A phenylalanine on an exposed helix lies at the centre of the site that this nanobody covers on its target, a polymerase beta nucleotidyltransferase domain-containing protein from the Patescibacteria group. Every structure and every shift in binding described here is computed rather than measured.

Target sequence: MNIRTPIELTQPDNELLTPLPIEALILFGSHAQNVASEWSDYDIAVLVKSNLSKQQRKQIYDKVYDLVSKKINRLVDIDIVFLPEAPMELQNHVAKYGKVLYEQNAQVFPRFRESVMRNYADFAPLRQIFQNATLARITP

Starting nanobody: QVQLQESGGGLVQAGGSLRLSCAASGNISEDNPMGWYRQAPGKEREFVAGIFEDVANYADSVKGRFTISRDNAKNTVYLQMNSLKPEDTAVYYCAALDVEYDLFYWGQGTQVTVSS

Predicted structure:
Amino acid sequence: MNIRTPIELTQPDNELLTPLPIEALILFGSHAQNVASEWSDYDIAVLVKSNLSKQQRKQIYDKVYDLVSKKINRLVDIDIVFLPEAPMELQNHVAKYGKVLYEQNAQVFPRFRESVMRNYADFAPLRQIFQNATLARITP
Amino acid sequence: QVQLQESGGGLVQAGGSLRLSCAASGNISEDNPMGWYRQAPGKEREFVAGIFEDVANYADSVKGRFTISRDNAKNTVYLQMNSLKPEDTAVYYCAALDVEYDLFYWGQGTQVTVSS
């Protein structure tokens, strides 16, 4: 069934986000892939240009949580991750399957996607060296 | 907080040699694969060489000319570049993979220019 994302932000919602150092909010996980159950967590990625202080992260976390929770009619968890600090596999998943809820401009998510997928592919040789060394220890 | 600092770049004539260094800080150690990449103007960044423990691998274009090595006491990775060609001209980047937390790091890059 072709259904809109269950979360859509309005212009007033965007105005609450504009003063914060947020480049984008991206829905990922089962809800973004249209395979969510009624019990599925909502997974939200927050894209920023640089690392945040603990105080900035808490301010953004609280604001995003409050905003998203008002859009959901269910008692389910909302998981929020910050993209510079997320594992490479998770960032790649967000790049491939993520659905934009908010971005400062139309180029933010496309640039993020290109950068993450390129970096993920770039590190394949280093992953391979590590994996080969690990296999050598297991199969002398 | 991991930081990678490259040094040793510069201008050299074809056939010459340079040695690049990458000093790692933070929790980067011999338990982390490290390597060198390069990006020429108008081209995509490409793998040059990588090292983990005593094992190294190289891109075909640099085999026999470049050697990667690691000094664990100084937490530093080196790239010895011999028999340099104009085609080796690029910004060279140090990279590290934190396998425990699945994180990757790039240095800021150092310019290598090989004149004909």
């Amino acid at each position: 069934m072709n259904i809109r994302t269950p979360i859509e932000l309005t212009q007033p919602d965007n105005e609450l986000l504009t003063p914060l150092p947020i480049e984008a909010l991206i829905l990922f996980g089962s809800h973004a892939q249209n395979v969510a159950s009624e019990w599925s967590d909502y997974d939200i990625a927050v894209l920023v240009k640089s690392n945040l202080s603990k105080q900035q992260r808490k301010q953004i976390y609280d604001k995003v949580y409050d905003l998203v929770s008002k859009k959901i009619n269910r008692l389910v968890d909302i998981d929020i991750v910050f993209l510079p600090e997320a594992p490479m596999e998770l960032q790649n998943h967000v790049a491939k399957y993520g659905k934009v809820l908010y971005e400062q401009n139309a180029q933010v998510f496309p640039r993020f996607r290109e950068s993450v997928m390129r970096n993920y592919a770039d590190f394949a040789p280093l992953r391979q060296i590590f994996q080969n060394a690990t296999l050598a220890r297991i199969t002398p | 907080q991991v930081q990678l600092q490259e040094s040793g770049g510069g201008l050299v004539q074809a056939g010459g040699s340079l040695r690049l260094s990458c000093a790692a800080s933070g929790n980067i150690s011999e338990d982390n694969p490290m390597g060198w990449y390069r990006q020429a103007p108008g081209k995509e960044r490409e793998f040059v060489a990588g090292i983990f423990e005593d094992v190294a691998n190289y891109a075909d274009s640099v085999k026999g000319r470049f050697t990667i090595s690691r000094d664990n006491a100084k937490n530093t990775v080196y790239l010895q570049m011999n028999s340099l060609k104009p085609e080796d001209t690029a910004v060279y980047y140090c990279a590290a993979l934190d396998v425990e937390y699945d994180l990757f790091y790039w240095g800021q890059g150092t310019q290598v220019t090989v004149s004909s």

Residues are numbered sequentially along each chain, not by an antibody scheme. The central phenylalanine, target F123, meets binder A95, L97 and F104 of CDR3 and framework W106. Further along the helix, target L126, I129, F130 and A133 form a nonpolar strip under binder P33, F52, N57 and V99, while binder D102 reaches a separate segment at target M88. This nanobody is the initial working design, and each mutant is built on and compared with the working design of the moment.

The mutant G35K/N57H/D102S/Y105N is predicted to bind worse. The nanobody adopts a different pose, in which K35 of CDR1, formerly a glycine grazing target L126, forms salt bridges with target D41, D77 and D79. Binder residue 57 leaves target I129 for Y61 and Y65, and binder S102 lacks the aspartate's hydrogen bonds to target M88 and E89. A long, charged lysine probably fits poorly beside the nonpolar strip, but no change is isolated.

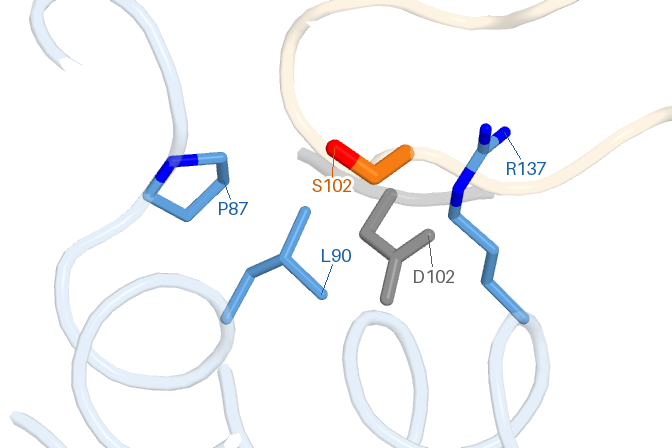
D102S, with the old binder laid onto the new pose, the old side chain in gray, the new one in orange, and target P87, L90 and R137 in blue. Dashes in these pictures mark polar contacts in a single prediction; a bond that most other predictions lack is treated as absent in the text.

With F52M in CDR2, computed binding stays about level. Methionine keeps the ring's contacts with target F130 and A133 but lets go of I129, suggesting that a flexible nonpolar chain covers this patch adequately. The change is not kept.

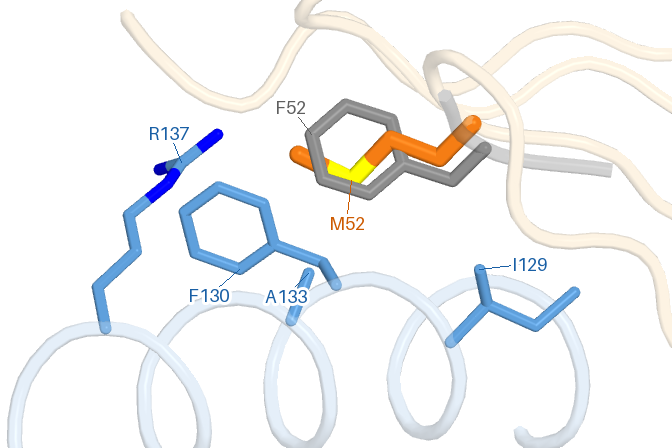
F52M beside target I129, F130, A133 and R137.

G35S/A95G/D102N/L103V makes the modelled interface deteriorate severely. The mutant cannot be placed reliably on the target, so its contacts are unknown. Glycine removes the methyl group that binder A95 sets against target F123, and asparagine neutralizes the group bonded to the backbone of target M88 and E89. Either could contribute, as could the other changes.

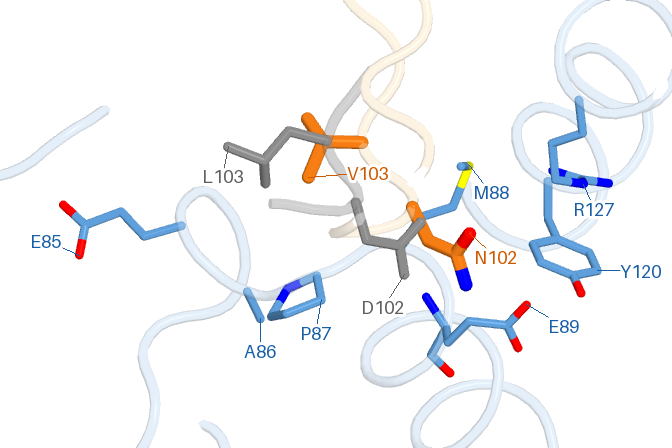
D102N and L103V, laid onto the earlier design's pose, near target E85, A86, P87, M88 and E89.

F52L is predicted to bind about as well as the working design. Leucine rests against target I129, F130 and A133 just as phenylalanine does, so this surface appears to accept nonpolar bulk without needing a ring. The starting sequence remains the working design.

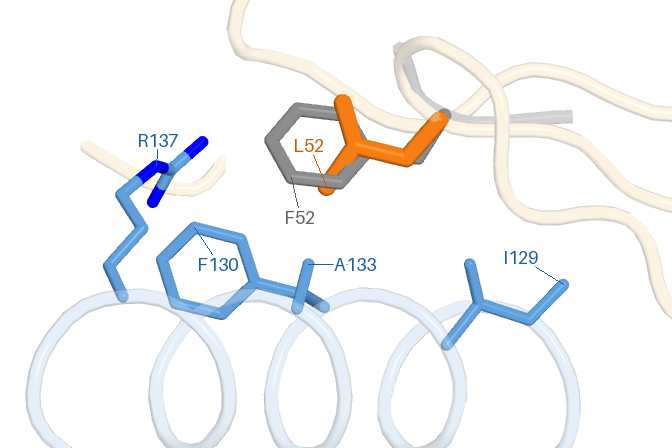
F52L facing target I129, F130, A133 and R137.

For G50S/F52L/Y101S/F104L, computed binding goes down. Binder L104 stays on target F123 but trades M88 and N119 for D122 and L126. Nearby, binder A95 leaves target F123, and binder W106 loses its hydrogen bond to target N119. Since both serines only skim the target and F52L alone is neutral, the lost ring at 104 is a plausible, though unproven, cause.

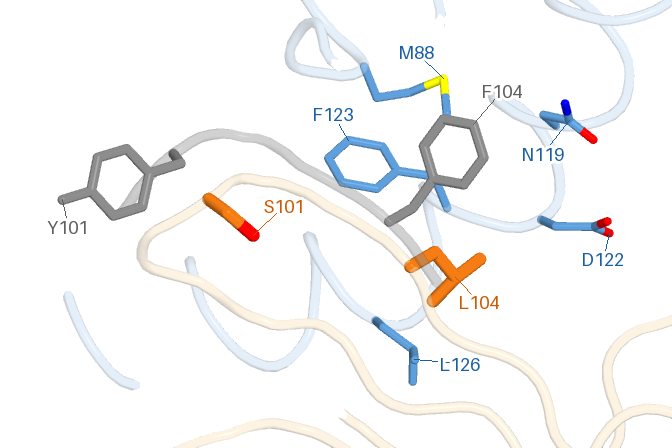
F104L and Y101S with target M88, N119, D122, F123 and L126.

Y105F in CDR3 leaves computed binding essentially unchanged and is not adopted. Either ring only brushes target F123, so the hydroxyl seems to do little at the interface. Binder F52 slips off target I129, with no evident cost.

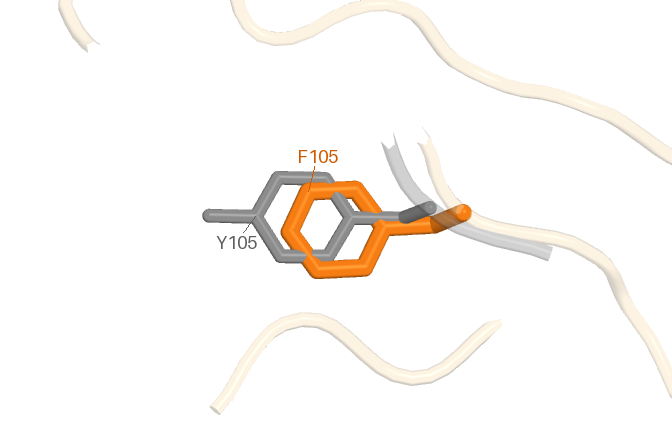
Y105F, with no target residue near enough to be drawn.

With F104Y, the modelled interface improves. The ring keeps its place against target M88, N119 and F123, and the residue now also contacts target Y120 and hydrogen-bonds to R127. The only chemical difference is a hydroxyl, which probably gives the arginine a polar partner without sacrificing any packing. This mutant becomes the working design.

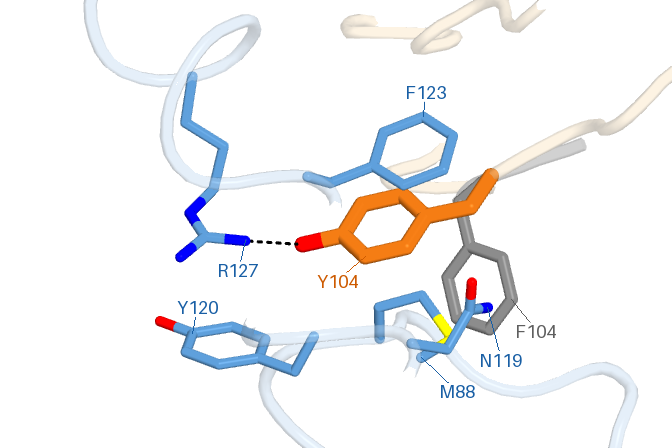
F104Y among target M88, N119, Y120, F123 and R127.

D102N in CDR3 is predicted to bind worse, even though it removes a negative charge close to target E89. Asparagine keeps the main-chain hydrogen bond with target M88 and bonds to E89, but it loses the packing against M88 and the aspartate's other bonds to the backbone of both residues. These residues begin a helix, where exposed backbone NH groups generally favor a carboxylate, and that attraction may outweigh the repulsion.

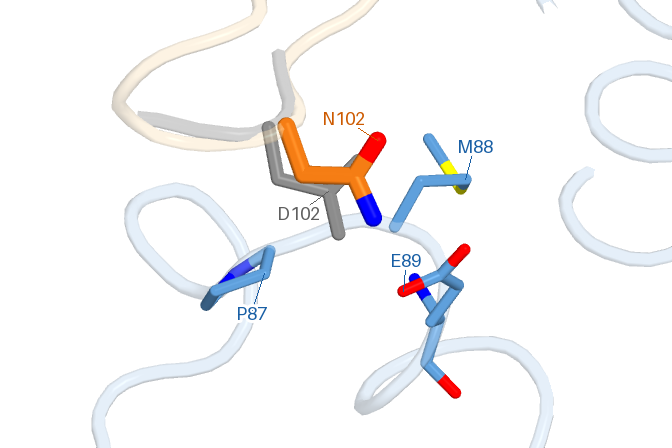
D102N next to target P87, M88 and E89.

Y104Q/Y105F sends computed binding down. Binder Q104 still touches target M88 and F123, bonds to R127 and adds a bond to the N119 backbone. However, contact with target Y120 disappears, as does the bond from binder W106 to target N119. Because Y105F alone is neutral, the likely lesson is that hydrogen bonds at 104 cannot replace a broad aromatic face.

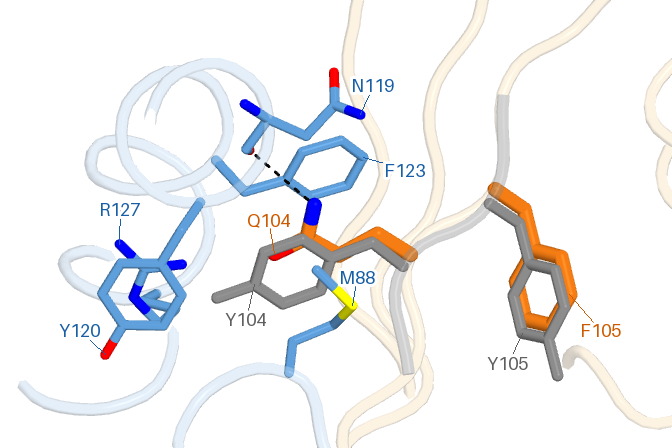
Y104Q and Y105F with target M88, N119, Y120, F123 and R127.

The E53R/L97I mutant is predicted to bind better, and both changes are carried forward. In CDR3, L97 at this stage contacts target F123 and R127, whereas I97 also reaches L126. In CDR2, arginine replaces a salt bridge to target R137 with a pairing of like charges, which looks unfavorable. A snugger fit of isoleucine against the helix may therefore explain the gain, although the changes are not tested separately.

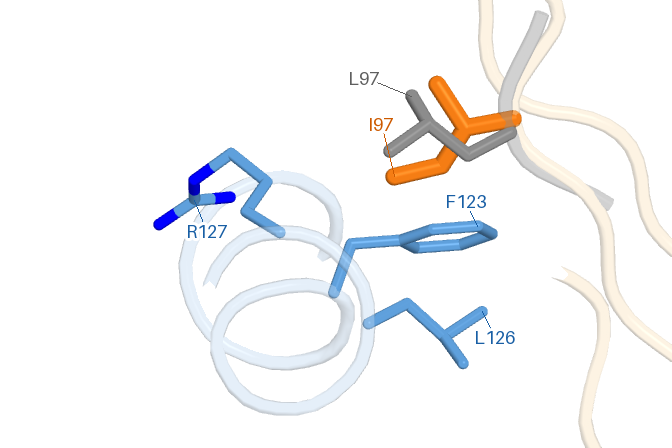
L97I against target F123, L126 and R127.

With F52L/R53D/D54E/L103Q, computed binding goes up, and the whole set enters the working design. Binder D53 restores the salt bridge to target R137, and binder Q103 hydrogen-bonds to the backbone of target A86, which leucine only grazed. Binder L52 covers target F130 and A133 as its predecessor did, while residue 54 makes no lasting contact in either form. The new polar interactions are the likeliest contributors, in unknown proportion.

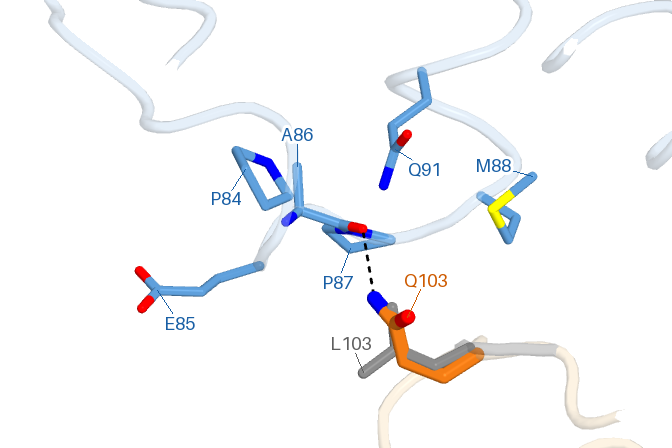
L103Q near target P84, E85, A86, P87, M88 and Q91.

P33A/I51V causes the modelled interface to deteriorate. In CDR1, proline lies against target F130, whereas alanine contacts L126 instead. Binder residue 51 remains marginal to target I129, and new contacts from binder V55 to target N132 and A133 do not rescue the mutant. The proline ring may both cover F130 and stiffen its loop, though an effect of I51V cannot be excluded.

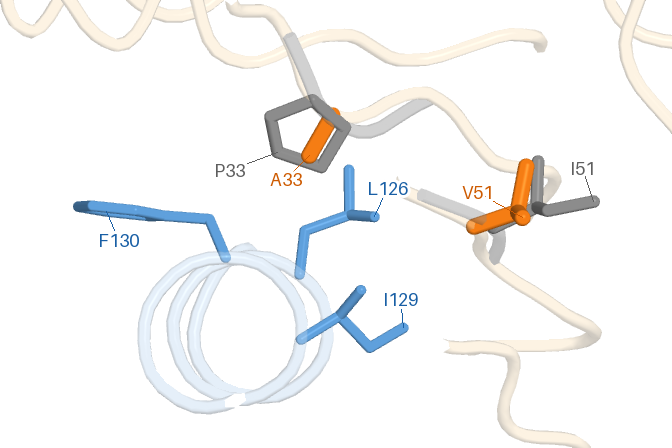
P33A and I51V with target L126, I129 and F130.

P33G/Y104F is predicted to bind far worse. Binder G33 gives up target F130 and finds no stable partner. Binder F104 still packs among the same neighbors but cannot hydrogen-bond to target R127, and binder I97 comes away from target F123. The large drop probably reflects weakening at two places along the helix at once.

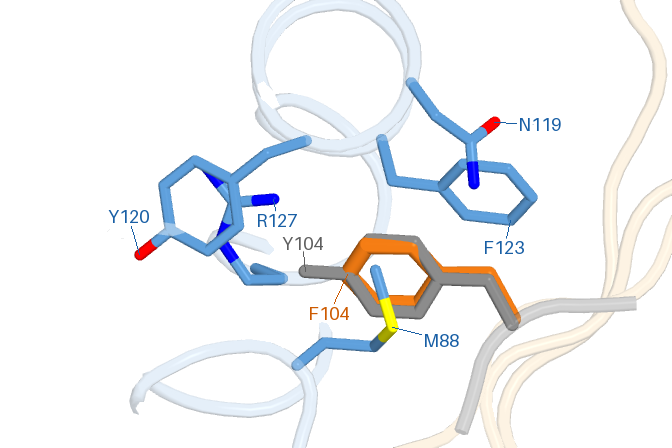
Y104F amid target M88, N119, Y120, F123 and R127.

For A95V/Y104E, computed binding goes down sharply, and no dependable arrangement of the complex emerges. Both original residues lie against target F123. Valine may crowd the space that alanine occupies, while glutamate puts a charge where a ring was, but there are no new contacts to confirm either idea.

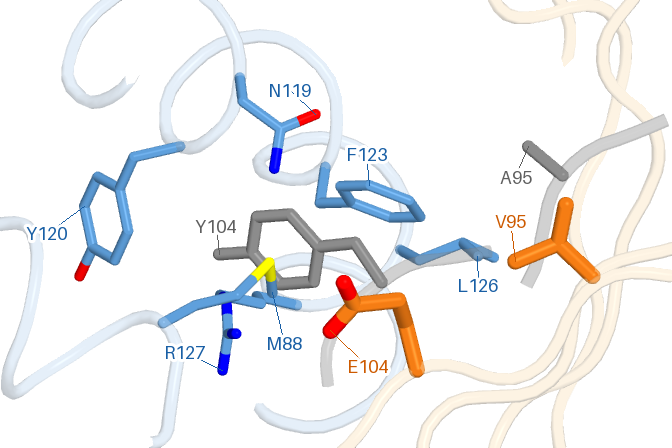
Y104E and A95V with target M88, N119, Y120, F123, L126 and R127.

Y101L/Y104W is predicted to bind worse. Tryptophan packs against target M88, N119, Y120 and F123, as tyrosine does, but makes no hydrogen bond to R127. Binder residue 101 just skims target P87 before and after. The result suggests that a larger ring does not make up for the missing hydroxyl.

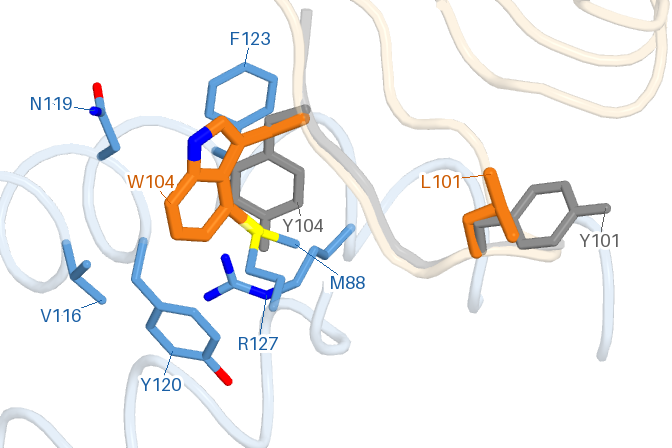
Y104W and Y101L with target M88, V116, N119, Y120, F123 and R127.

With G35S/L52D/V99D/Y104H, the modelled interface deteriorates greatly, leaving no trustworthy pose to inspect. Binder L52 and V99 both cover target F130 in the working design, and burying aspartates there would be expected to cost them their hydration with no opposite charge in direct contact. The changes at binder 35 and 104 may add to the loss.

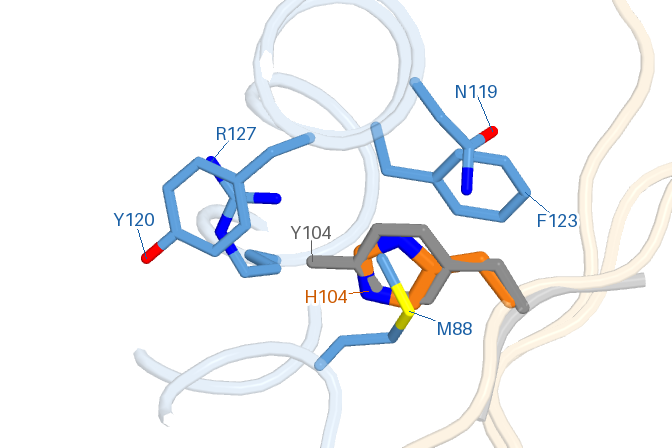
Y104H with target M88, N119, Y120, F123 and R127.

Y104D on its own brings computed binding down. Aspartate contacts target M88 and F123 and hydrogen-bonds to N119, but engages neither Y120 nor R127. Although its charge complements the arginine, it appears too short to span the space that tyrosine fills.

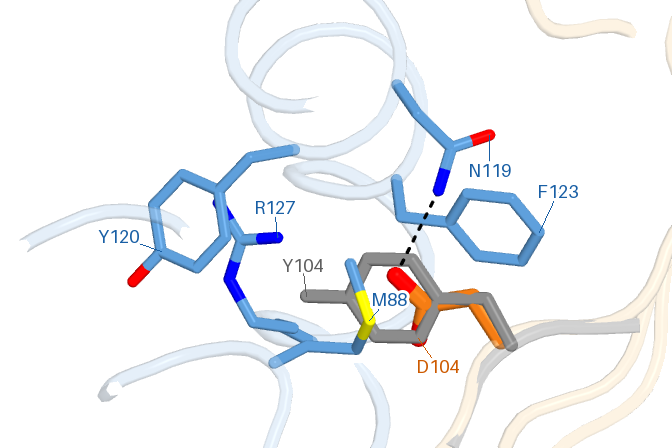
Y104D beside target M88, N119, Y120, F123 and R127.

D102N, now made in the updated working design, is again predicted to bind worse. This time asparagine retains the hydrogen bonds to the backbone of target M88 and E89, so their disappearance cannot be the general explanation. Both D102N mutants lose the charge and the packing against M88, which suggests that a carboxylate sits more favorably at this helix end than an amide does.

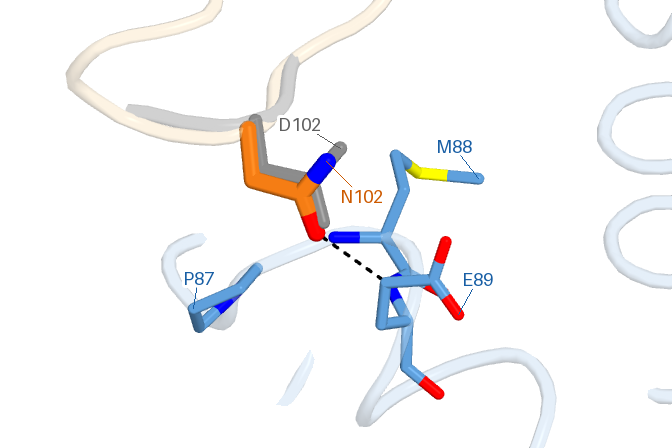
D102N alongside target P87, M88 and E89.

The best design overall is the last working design, which carries F52L/E53D/D54E/L97I/L103Q/F104Y relative to the start. It is predicted to bind far better than the starting nanobody, and its interface is modelled with confidence.

Final sequence: QVQLQESGGGLVQAGGSLRLSCAASGNISEDNPMGWYRQAPGKEREFVAGILDEVANYADSVKGRFTISRDNAKNTVYLQMNSLKPEDTAVYYCAAIDVEYDQYYWGQGTQVTVSS

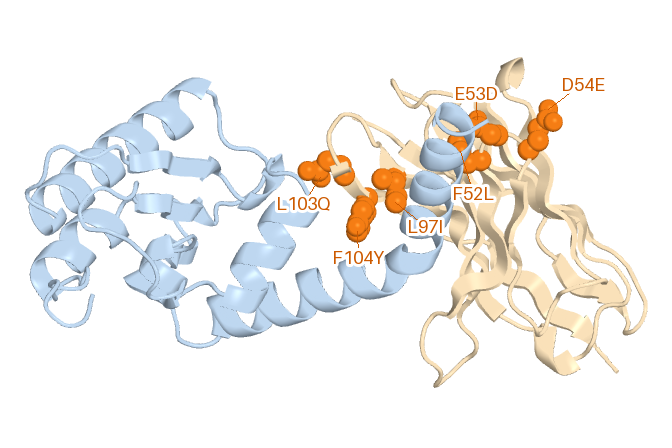
The whole final complex, with the target in pale blue, the binder in pale orange and the side chains that differ from the start as orange spheres.

The predictions favor a binder that covers the nonpolar face of the target helix and supplies polar partners around its edge. Target F123 is enclosed by binder A95, I97, Y104 and W106. Tyrosine is the best residue tried at 104, apparently because it combines aromatic packing with a hydrogen bond to target R127. Target F130 is covered by binder P33, V99 and a nonpolar residue at 52, where leucine, methionine and phenylalanine serve about equally. Binder framework residues Y37 and F47 extend the cover to target D122, P125, L126 and I129.

At the edge, the models prefer aspartate at binder 102, against the backbone of target M88 and E89. The final design also sets binder D31 and D53 against target R137 and binder Q103 against the backbone of target A86, although support for D53, I97 and Q103 comes only from combined changes. The predictions argue against neutralizing binder D102 or removing either the ring or the hydroxyl of Y104. More tentatively, they disfavor trimming binder P33, resizing G35 or A95, and placing charges on the target's nonpolar strip.